User: What surface does this minibinder cover on its target, a PBP domain-containing protein from an Acidobacteriota bacterium?

Target: MKRRFAVLAATAALGLGAASRAAADDVAVIVNRSNPVMAMTIVQLRSILLGGGAKWTGGGTITVVMTPAGQPERSGILRIVCGMSETDFNSGSGEHPKVFGTGPQVRQSVATTPGAVGFIKASEVDDSVKVVAVDGSSPGQPAYKLKTK

Starting binder: MSEREREYRRRIRRFRKRIRKLRKEIRRLRKKAKNPDNKKKIQRFSEEFDRDSDEVLRSLNPENPEETAEELRSFLKSERFLIRYLKRLLRRQ

This is the structural model for those sequences.
């Protein structure tokens, strides 16, 4: 490791680079910016996906928004949060997500739907939506659990 | 004790009773599992069930009974989904 100005910059660059690469594999949980939720647990996410008919504090219905079956962010959520395949998820009586073909379309739906929760690649997040911390971590942090792979 | 606190404690007592009942059902399913992979999956689920039910209890807001009711309801519904899924796995073995 070089100790001159490059050491400080390299340390920052390595940290940013590592966080950026981890964020590229990360699946962000997004909600509408008007939603006061700041954090959720994996247990709460699983309850939403498998329980069906879930409500936010204050009584609004939770609308789950996802990309289609087979997309890596969707498969990752079902595997990590629910412990099941797409087929097993679809054979149950849980939540029936609204489906949009791409991550940006999911993001747009969440941005215009106050009660929505969505799952997109962290690289597709922008300021139109709010990212929710999961089990105390956010995308890009080492402890963050929700991945495409 | 306020009415909110009384409602909160009553919901916690009912939840614990439901958890004991589900735990017993999971043990019964584990005994029925003949396939080693299914037995391992049910054992892992049993351990996660215990940790997750404790986590739900620790995350509740005692000052908000409506939030408490929704969190407990959602958790129990999702665990019943998972238990039904385990039953389907055993029928297929």
């Amino acid at each position: 490791m070089k100790r001159r100005f490059a050491v400080l910059a390299a340390t920052a660059a390595l940290g940013l680079g590592a966080a950026s690469r981890a964020a590229a594999d990360d699946v962000a949980v997004i909600v509408n910016r008007s939603n006061p939720v700041m954090a959720m647990t994996i247990v709460q996410l699983r309850s939403i996906l498998l329980g069906g008919g879930a409500k936010w504090t204050g009584g609004g219905t939770i609308t789950v928004v996802m990309t289609p079956a087979g997309q890596p962010e969707r498969s990752g959520i079902l595997r990590i949060v629910c412990g099941m395949s797409e087929t097993d998820f679809n054979s149950g009586s849980g939540e029936h997500p609204k489906v949009f073909g791409t991550g940006p379309q999911v993001r747009q739906s969440v941005a215009t739907t106050p009660g929505a929760v969505g799952f997109i690649k962290a690289s597709e997040v922008d300021d139109s939506v709010k990212v929710v911390a999961v089990d105390g971590s956010s995308p890009g942090q080492p402890a963050y659990k929700l991945k495409t792979k | 004790m306020s009415e909110r606190e009384r409602e909160y404690r009553r919901r916690i007592r009912r939840f614990r009773k439901r958890i004991r009942k589900l735990r017993k059902e999971i043990r019964r399913l584990r005994k029925k599992a003949k396939n080693p992979d299914n037995k391992k999956k049910i054992q892992r689920f049993s351990e996660e069930f215990d940790r997750d039910s404790d986590e739900v209890l620790r995350s509740l807001n005692p000052e908000n009974p409506e939030e408490t009711a929704e969190e407990l309801r959602s958790f129990l519904k999702s665990e019943r989904f998972l238990i039904r899924y385990l039953k389907r796995l055993l029928r297929r073995q």

Expert: It covers a target helix bearing Val43, Arg46, Ser47 and Leu50, the glycine-rich loop that follows, and a neighbouring patch from Met84 to Gly94. The binder's third helix makes most of the contacts, helped by its second. Every structure and binding change here is a computational prediction, not an observation.

User: Call the best design so far the incumbent. Is the F81Y candidate predicted to bind worse than it?

Expert: Yes, worse. Binder Phe81, in the third helix, lies against target Leu50, Met84, Gly92, Ser93 and Gly94. Tyrosine keeps only Leu50 and Met84, and binder Glu70 and Lys77 lose some contact with the target's glycine-rich loop. The added hydroxyl probably fits poorly against the Gly92 to Gly94 stretch.

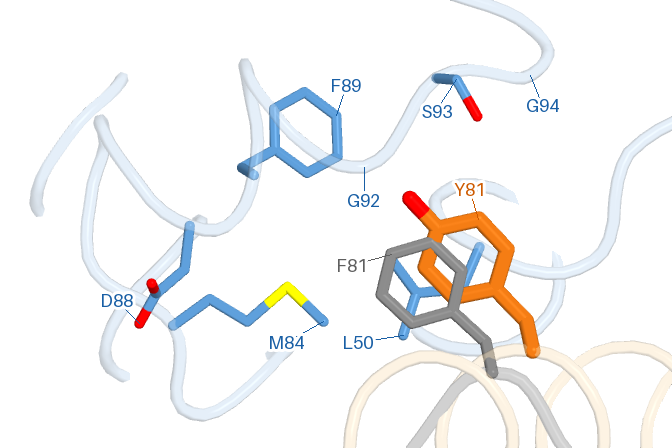
F81Y near target Leu50, Met84 and Gly92 to Gly94, with the old side chain gray, the new one orange and target residues blue. These views use one predicted model apiece and draw its polar contacts as dashes; the text goes by what most predictions agree on, which may be fewer bonds.

User: Does F81L weaken or strengthen the predicted association?

Expert: It weakens it greatly, and the model cannot place the binder reliably. Leucine is still hydrophobic, but may be too short to span the surface from target Leu50 to Gly94 as the flat ring does.

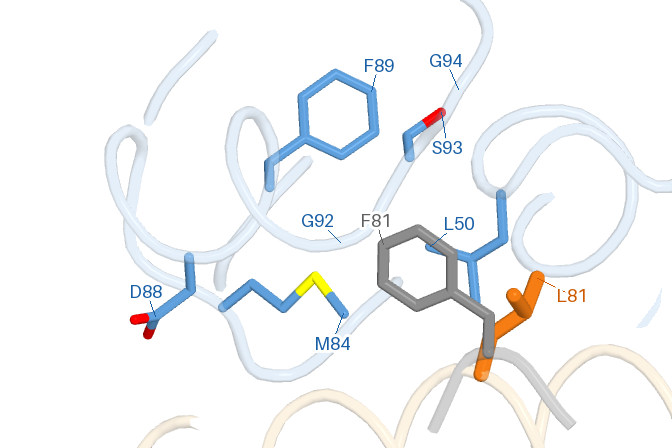
F81L beside target Leu50, Met84 and Phe89.

User: Is binding expected to be better after D52Y, or not?

Expert: Not better; about the same, so the incumbent stays. Binder Asp52, in the second helix, touches target Val43 and forms a salt bridge with Arg46. Tyrosine gives up the bridge and rests on target Val43 and Gln44. Binder Lys41, Phe45 and Glu48 gain contacts while Glu70 and Arg73 lose hydrogen bonds, so gains and losses may cancel.

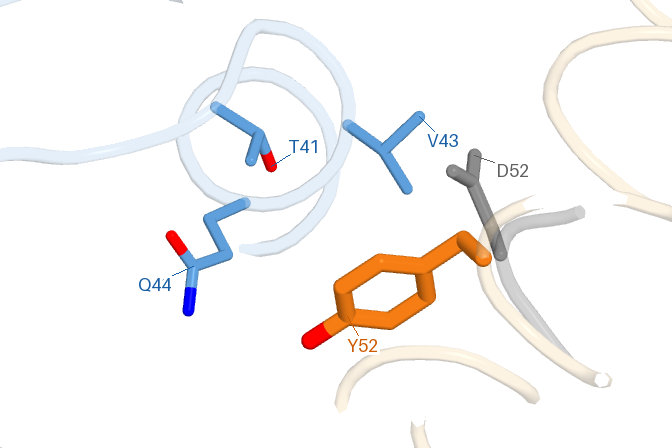
D52Y near target Thr41, Val43 and Gln44, with the old binder laid onto the new pose.

User: Is the E55M candidate a worse binder in the model?

Expert: Yes, far worse, with no dependable placement. Binder Glu55, also in the second helix, sits near target Asp135, so methionine removes a pairing of like charges. That repulsion doesn't explain the result; perhaps the glutamate has a useful polar role at this edge.

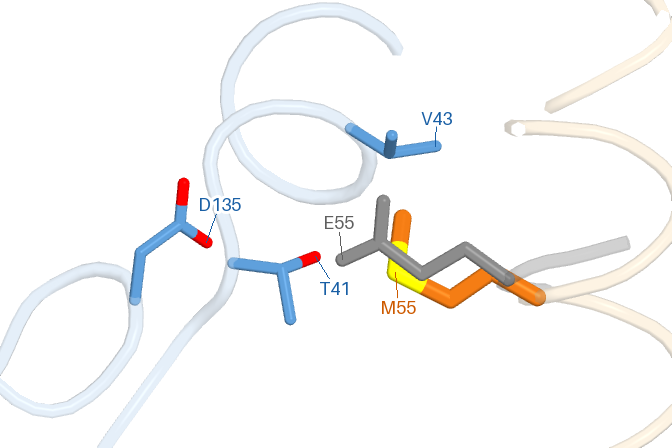
E55M with target Thr41, Val43 and Asp135.

User: Do K77R and F81L together weaken or strengthen the computed association?

Expert: They weaken it sharply, leaving the binder's position uncertain. In the incumbent, binder Lys77 hydrogen-bonds to the backbone of target Gly51 and Gly52, while Phe81 covers Leu50 and Met84. F81L does similar damage alone, so the arginine need not be at fault, though it offers no rescue.

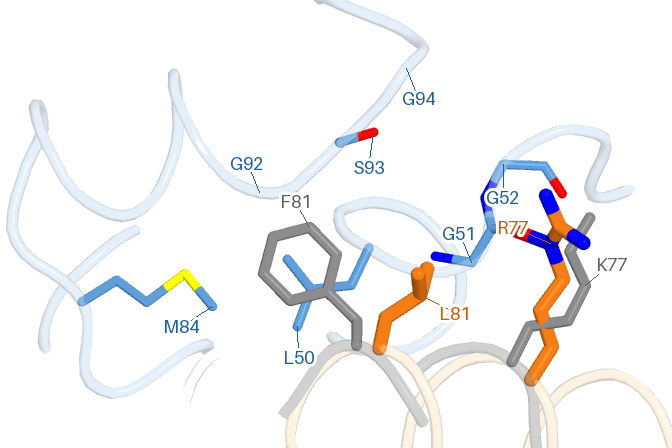
K77R and F81L near target Leu50, Gly51, Gly52 and Met84.

User: Is predicted binding better after S74D, or not?

Expert: It's much worse, and no trustworthy pose emerges. Binder Ser74, in the third helix, only grazes target Ser47, Gly51 and Ala54. Aspartate probably forces extra bulk and a charge into a narrow space with no positive partner.

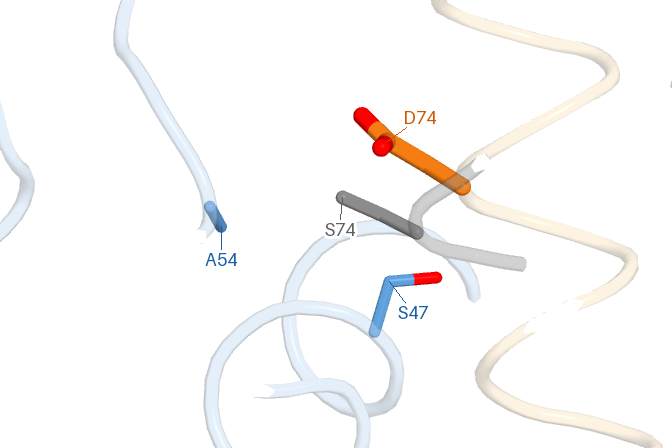
S74D beside target Ser47 and Ala54.

User: Is the Y85M candidate predicted to bind worse than the incumbent?

Expert: No, far better, and it becomes the incumbent. At binder position 85, late in the third helix, both tyrosine and methionine lean on target Asp88. Binder Lys77 loses its bond to target Gly52, and Phe81 its contact with Ser93. The contacts don't account for the gain, but a slim, flexible side chain may settle here more easily than a ring.

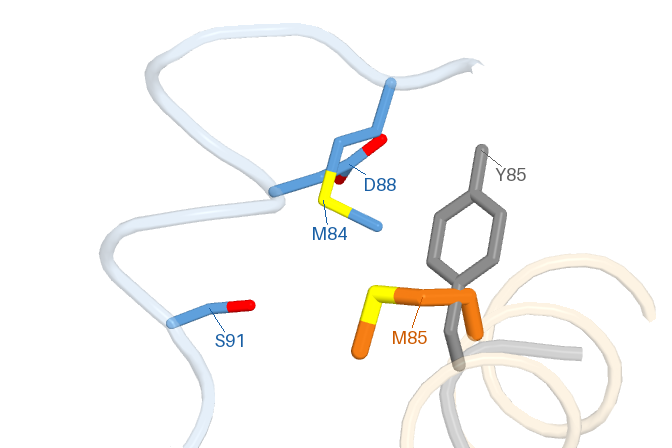
Y85M with target Met84, Asp88 and Ser91.

User: Do N61D and M85H weaken or strengthen the modelled association?

Expert: They weaken it substantially. Binder position 61 is in a loop and has no lasting target contact as either residue. His85 keeps methionine's contact with target Asp88 and adds Met84. A rigid polar ring may suit that spot poorly, but the aspartate could also disturb the binder's loop, and their effects can't be separated.

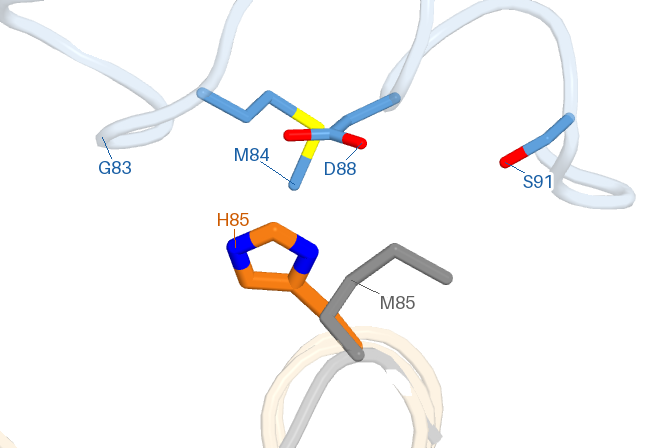
M85H near target Gly83, Met84, Asp88 and Ser91.

User: Is binding expected to improve after L89K, or not?

Expert: No, it's essentially unchanged, and Leu89 stays. Near the end of the binder's third helix, neither leucine nor lysine steadily touches the target, which probably explains why a charge is tolerated.

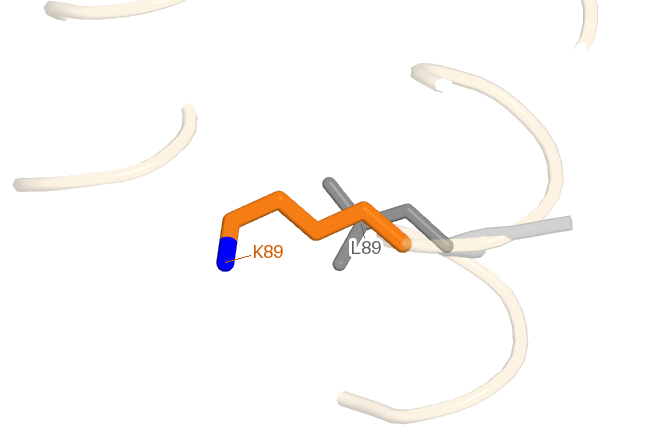
L89K, with no target residue close enough to be drawn.

User: Does the E67D candidate bind worse in the prediction?

Expert: No, it's better, and the change is kept. Binder Glu67, early in the third helix, rests against target Thr57. Aspartate retains that contact and adds a hydrogen bond to the backbone of target Gly58. The shorter side chain seems to hold the same charge at a better distance from the loop.

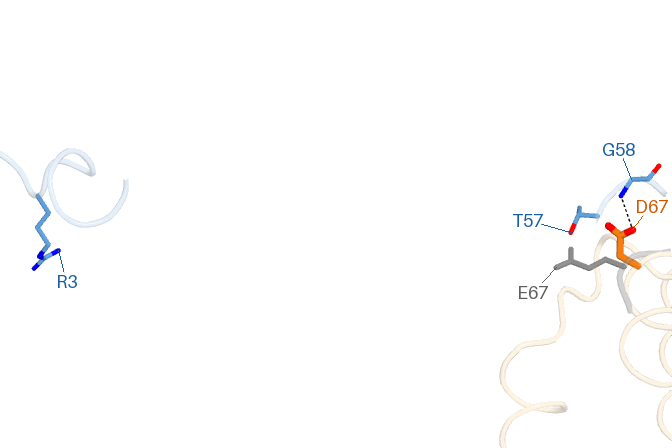
E67D with target Arg3, Thr57 and Gly58.

User: Does D52K weaken or strengthen the predicted association?

Expert: It weakens it severely, and the docking becomes unreliable. Lysine replaces the binder's salt-bridge partner for target Arg46 with a like charge. Since tyrosine drops that bridge at little cost, repulsion is a likelier cause than the missing bridge alone.

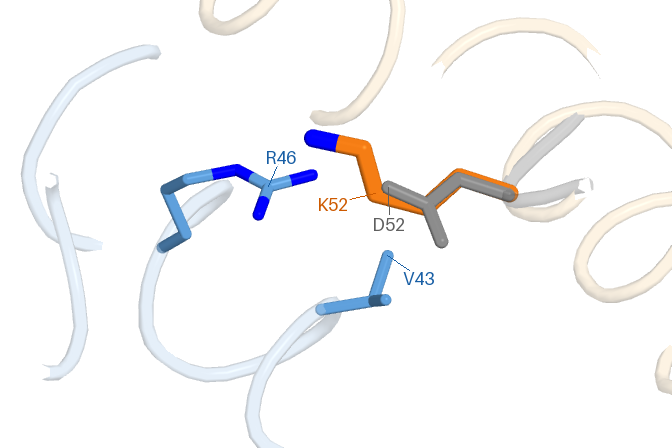
D52K near target Val43 and Arg46, with the variant laid onto the earlier design's pose.

User: Is computed binding better after K77R alone, or not?

Expert: Not better; comparable, so lysine remains. Both residues touch target Gly51, and arginine moves the backbone hydrogen bond from Gly51 to Gly52. Binder Glu70 and Arg73 lose their bonds to that target loop. Either long, positive side chain appears adequate here.

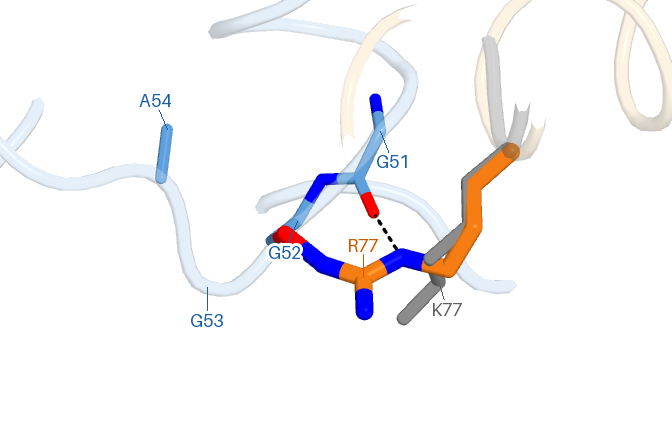
K77R beside the target loop from Gly51 to Ala54.

User: Is the F81H candidate predicted to be worse than the incumbent?

Expert: Yes, by a wide margin. Binder Phe81 now contacts target Leu50, Met84, Phe89, Gly92 and Gly94. Histidine keeps just Leu50, and binder Arg73 loses its bonds to target Gly52 and Gly53. Taken with tyrosine and leucine, this suggests the site needs a ring that is both large and nonpolar.

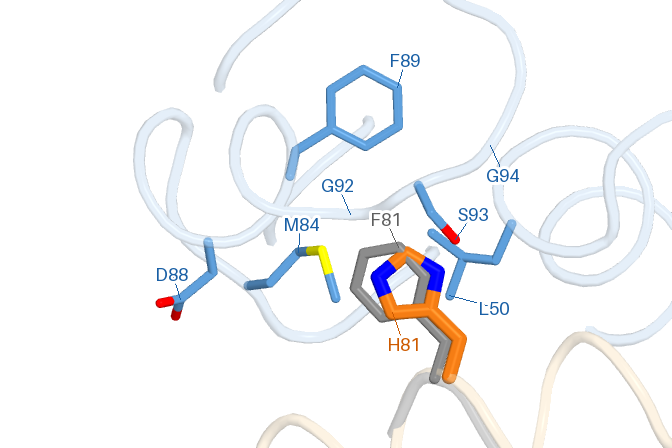
F81H among target Leu50, Met84, Phe89, Gly92 and Gly94.

User: Do S78Y and L82W weaken or strengthen the association in the model?

Expert: They weaken it greatly, with no convincing arrangement of the complex. In the incumbent's third helix, Ser78 touches target Ser47 and Leu50 and hydrogen-bonds to the Arg46 backbone, while Leu82 sits on Arg46 and Leu50. Big rings probably crowd these closely fitted helices, though either change could be responsible.

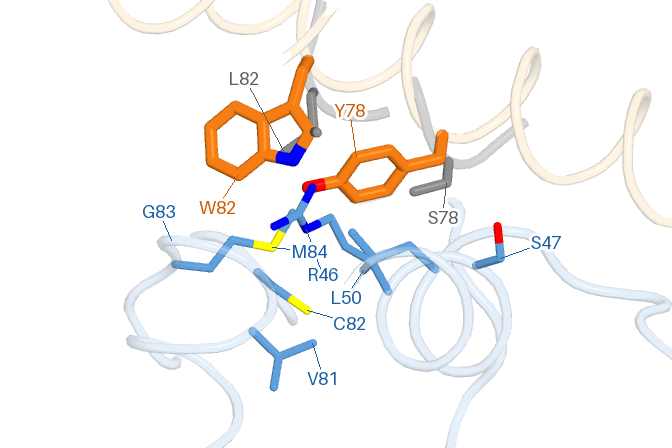
S78Y and L82W near target Arg46, Ser47, Leu50 and Met84.

User: Is predicted binding better after L82F, or not?

Expert: It's far worse, and the model finds no secure pose. Binder Leu82 fits against target Arg46 and Leu50. Phenylalanine is hydrophobic too, so the likely trouble is its greater size and rigid shape.

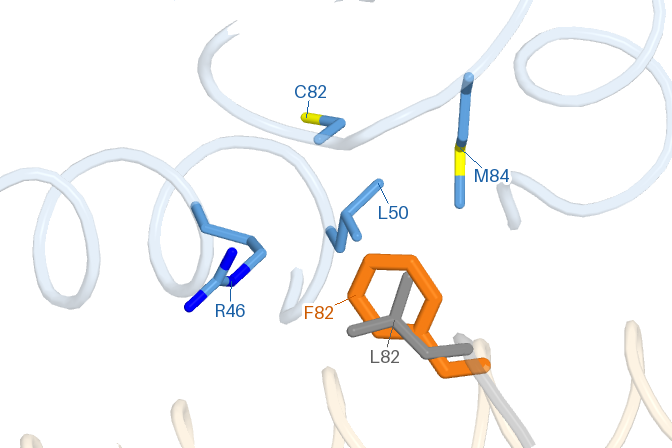
L82F with target Arg46, Leu50, Cys82 and Met84.

User: Is the candidate with E70N and S74A expected to bind worse?

Expert: No, better, and both changes carry forward. Binder Glu70, in the third helix, touches target Ala54 and Lys55 and bonds to the Lys55 backbone; asparagine keeps only the packing against Lys55. Binder Ala74 trades serine's hydrogen bond to the target Ser47 backbone for contact with Ala54, and binder Arg73 loses its loop bonds. A snugger nonpolar fit may outweigh those losses, but neither change can be credited alone.

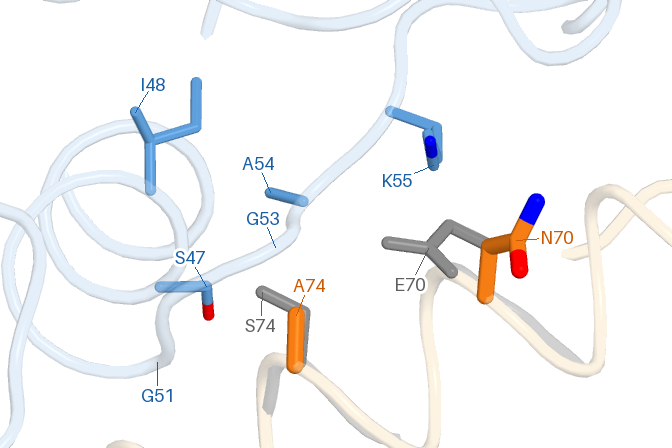
E70N and S74A near target Ser47, Ala54 and Lys55.

User: Does S78E weaken or strengthen the computed association?

Expert: It weakens it heavily, and the binding position is left unresolved. Binder Ser78 sits close against target Ser47 and Leu50. Glutamate probably lacks room there and would bury a charge beside the leucine.

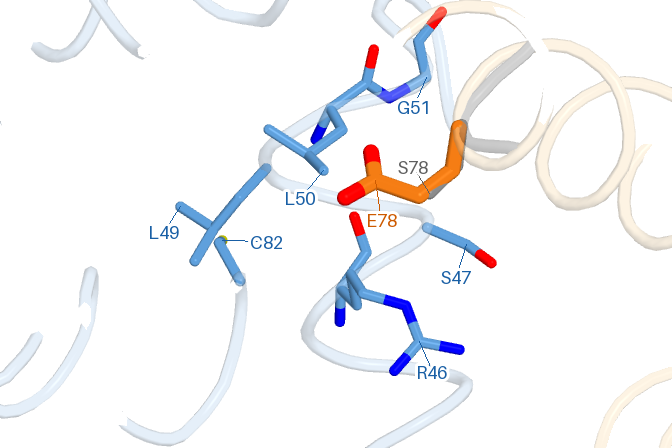
S78E near target Arg46, Ser47 and Leu50, with the variant laid onto the earlier design's pose.

User: Which design comes out best overall?

Expert: The one carrying Y85M, E67D, E70N and S74A. It is predicted to bind far better than the start, with a confidently modelled interface.

Its sequence is: MSEREREYRRRIRRFRKRIRKLRKEIRRLRKKAKNPDNKKKIQRFSEEFDRDSDEVLRSLNPENPEDTANELRAFLKSERFLIRMLKRLLRRQ

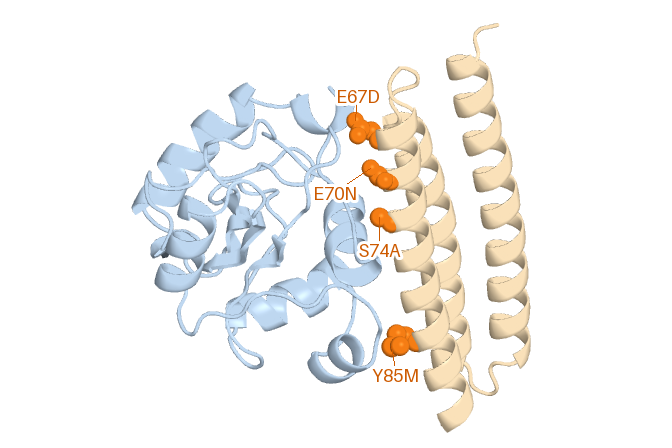
The whole final complex, with the target pale blue, the binder pale orange and side chains that differ from the start as orange spheres.

User: What does this target want from a binder?

Expert: The predictions favor a closely fitted helix over target Leu50, with binder Phe81 reaching Met84 and Phe89, a small Ser78 against Ser47, and Leu82 beside Arg46. They prefer methionine to tyrosine at binder position 85, next to target Asp88.

Along the target's glycine-rich loop, they favor binder Asp67 for its bond to Gly58, Asn70 paired with Ala74, and lysine or arginine at 77. Elsewhere, binder Asp52 and Glu79 form salt bridges with target Arg46, Phe75 covers Val43, and Arg88 bonds to Ser91, though of these only Asp52 is varied, and tyrosine can replace it. Binder Glu55, which hydrogen-bonds to target Thr41 in the final model, is worth keeping despite nearby Asp135.

In the binder, the predictions argue against a positive charge at 52, methionine at 55, acidic side chains at 74 or 78, a smaller or more polar replacement for Phe81, and a bulky ring at 82.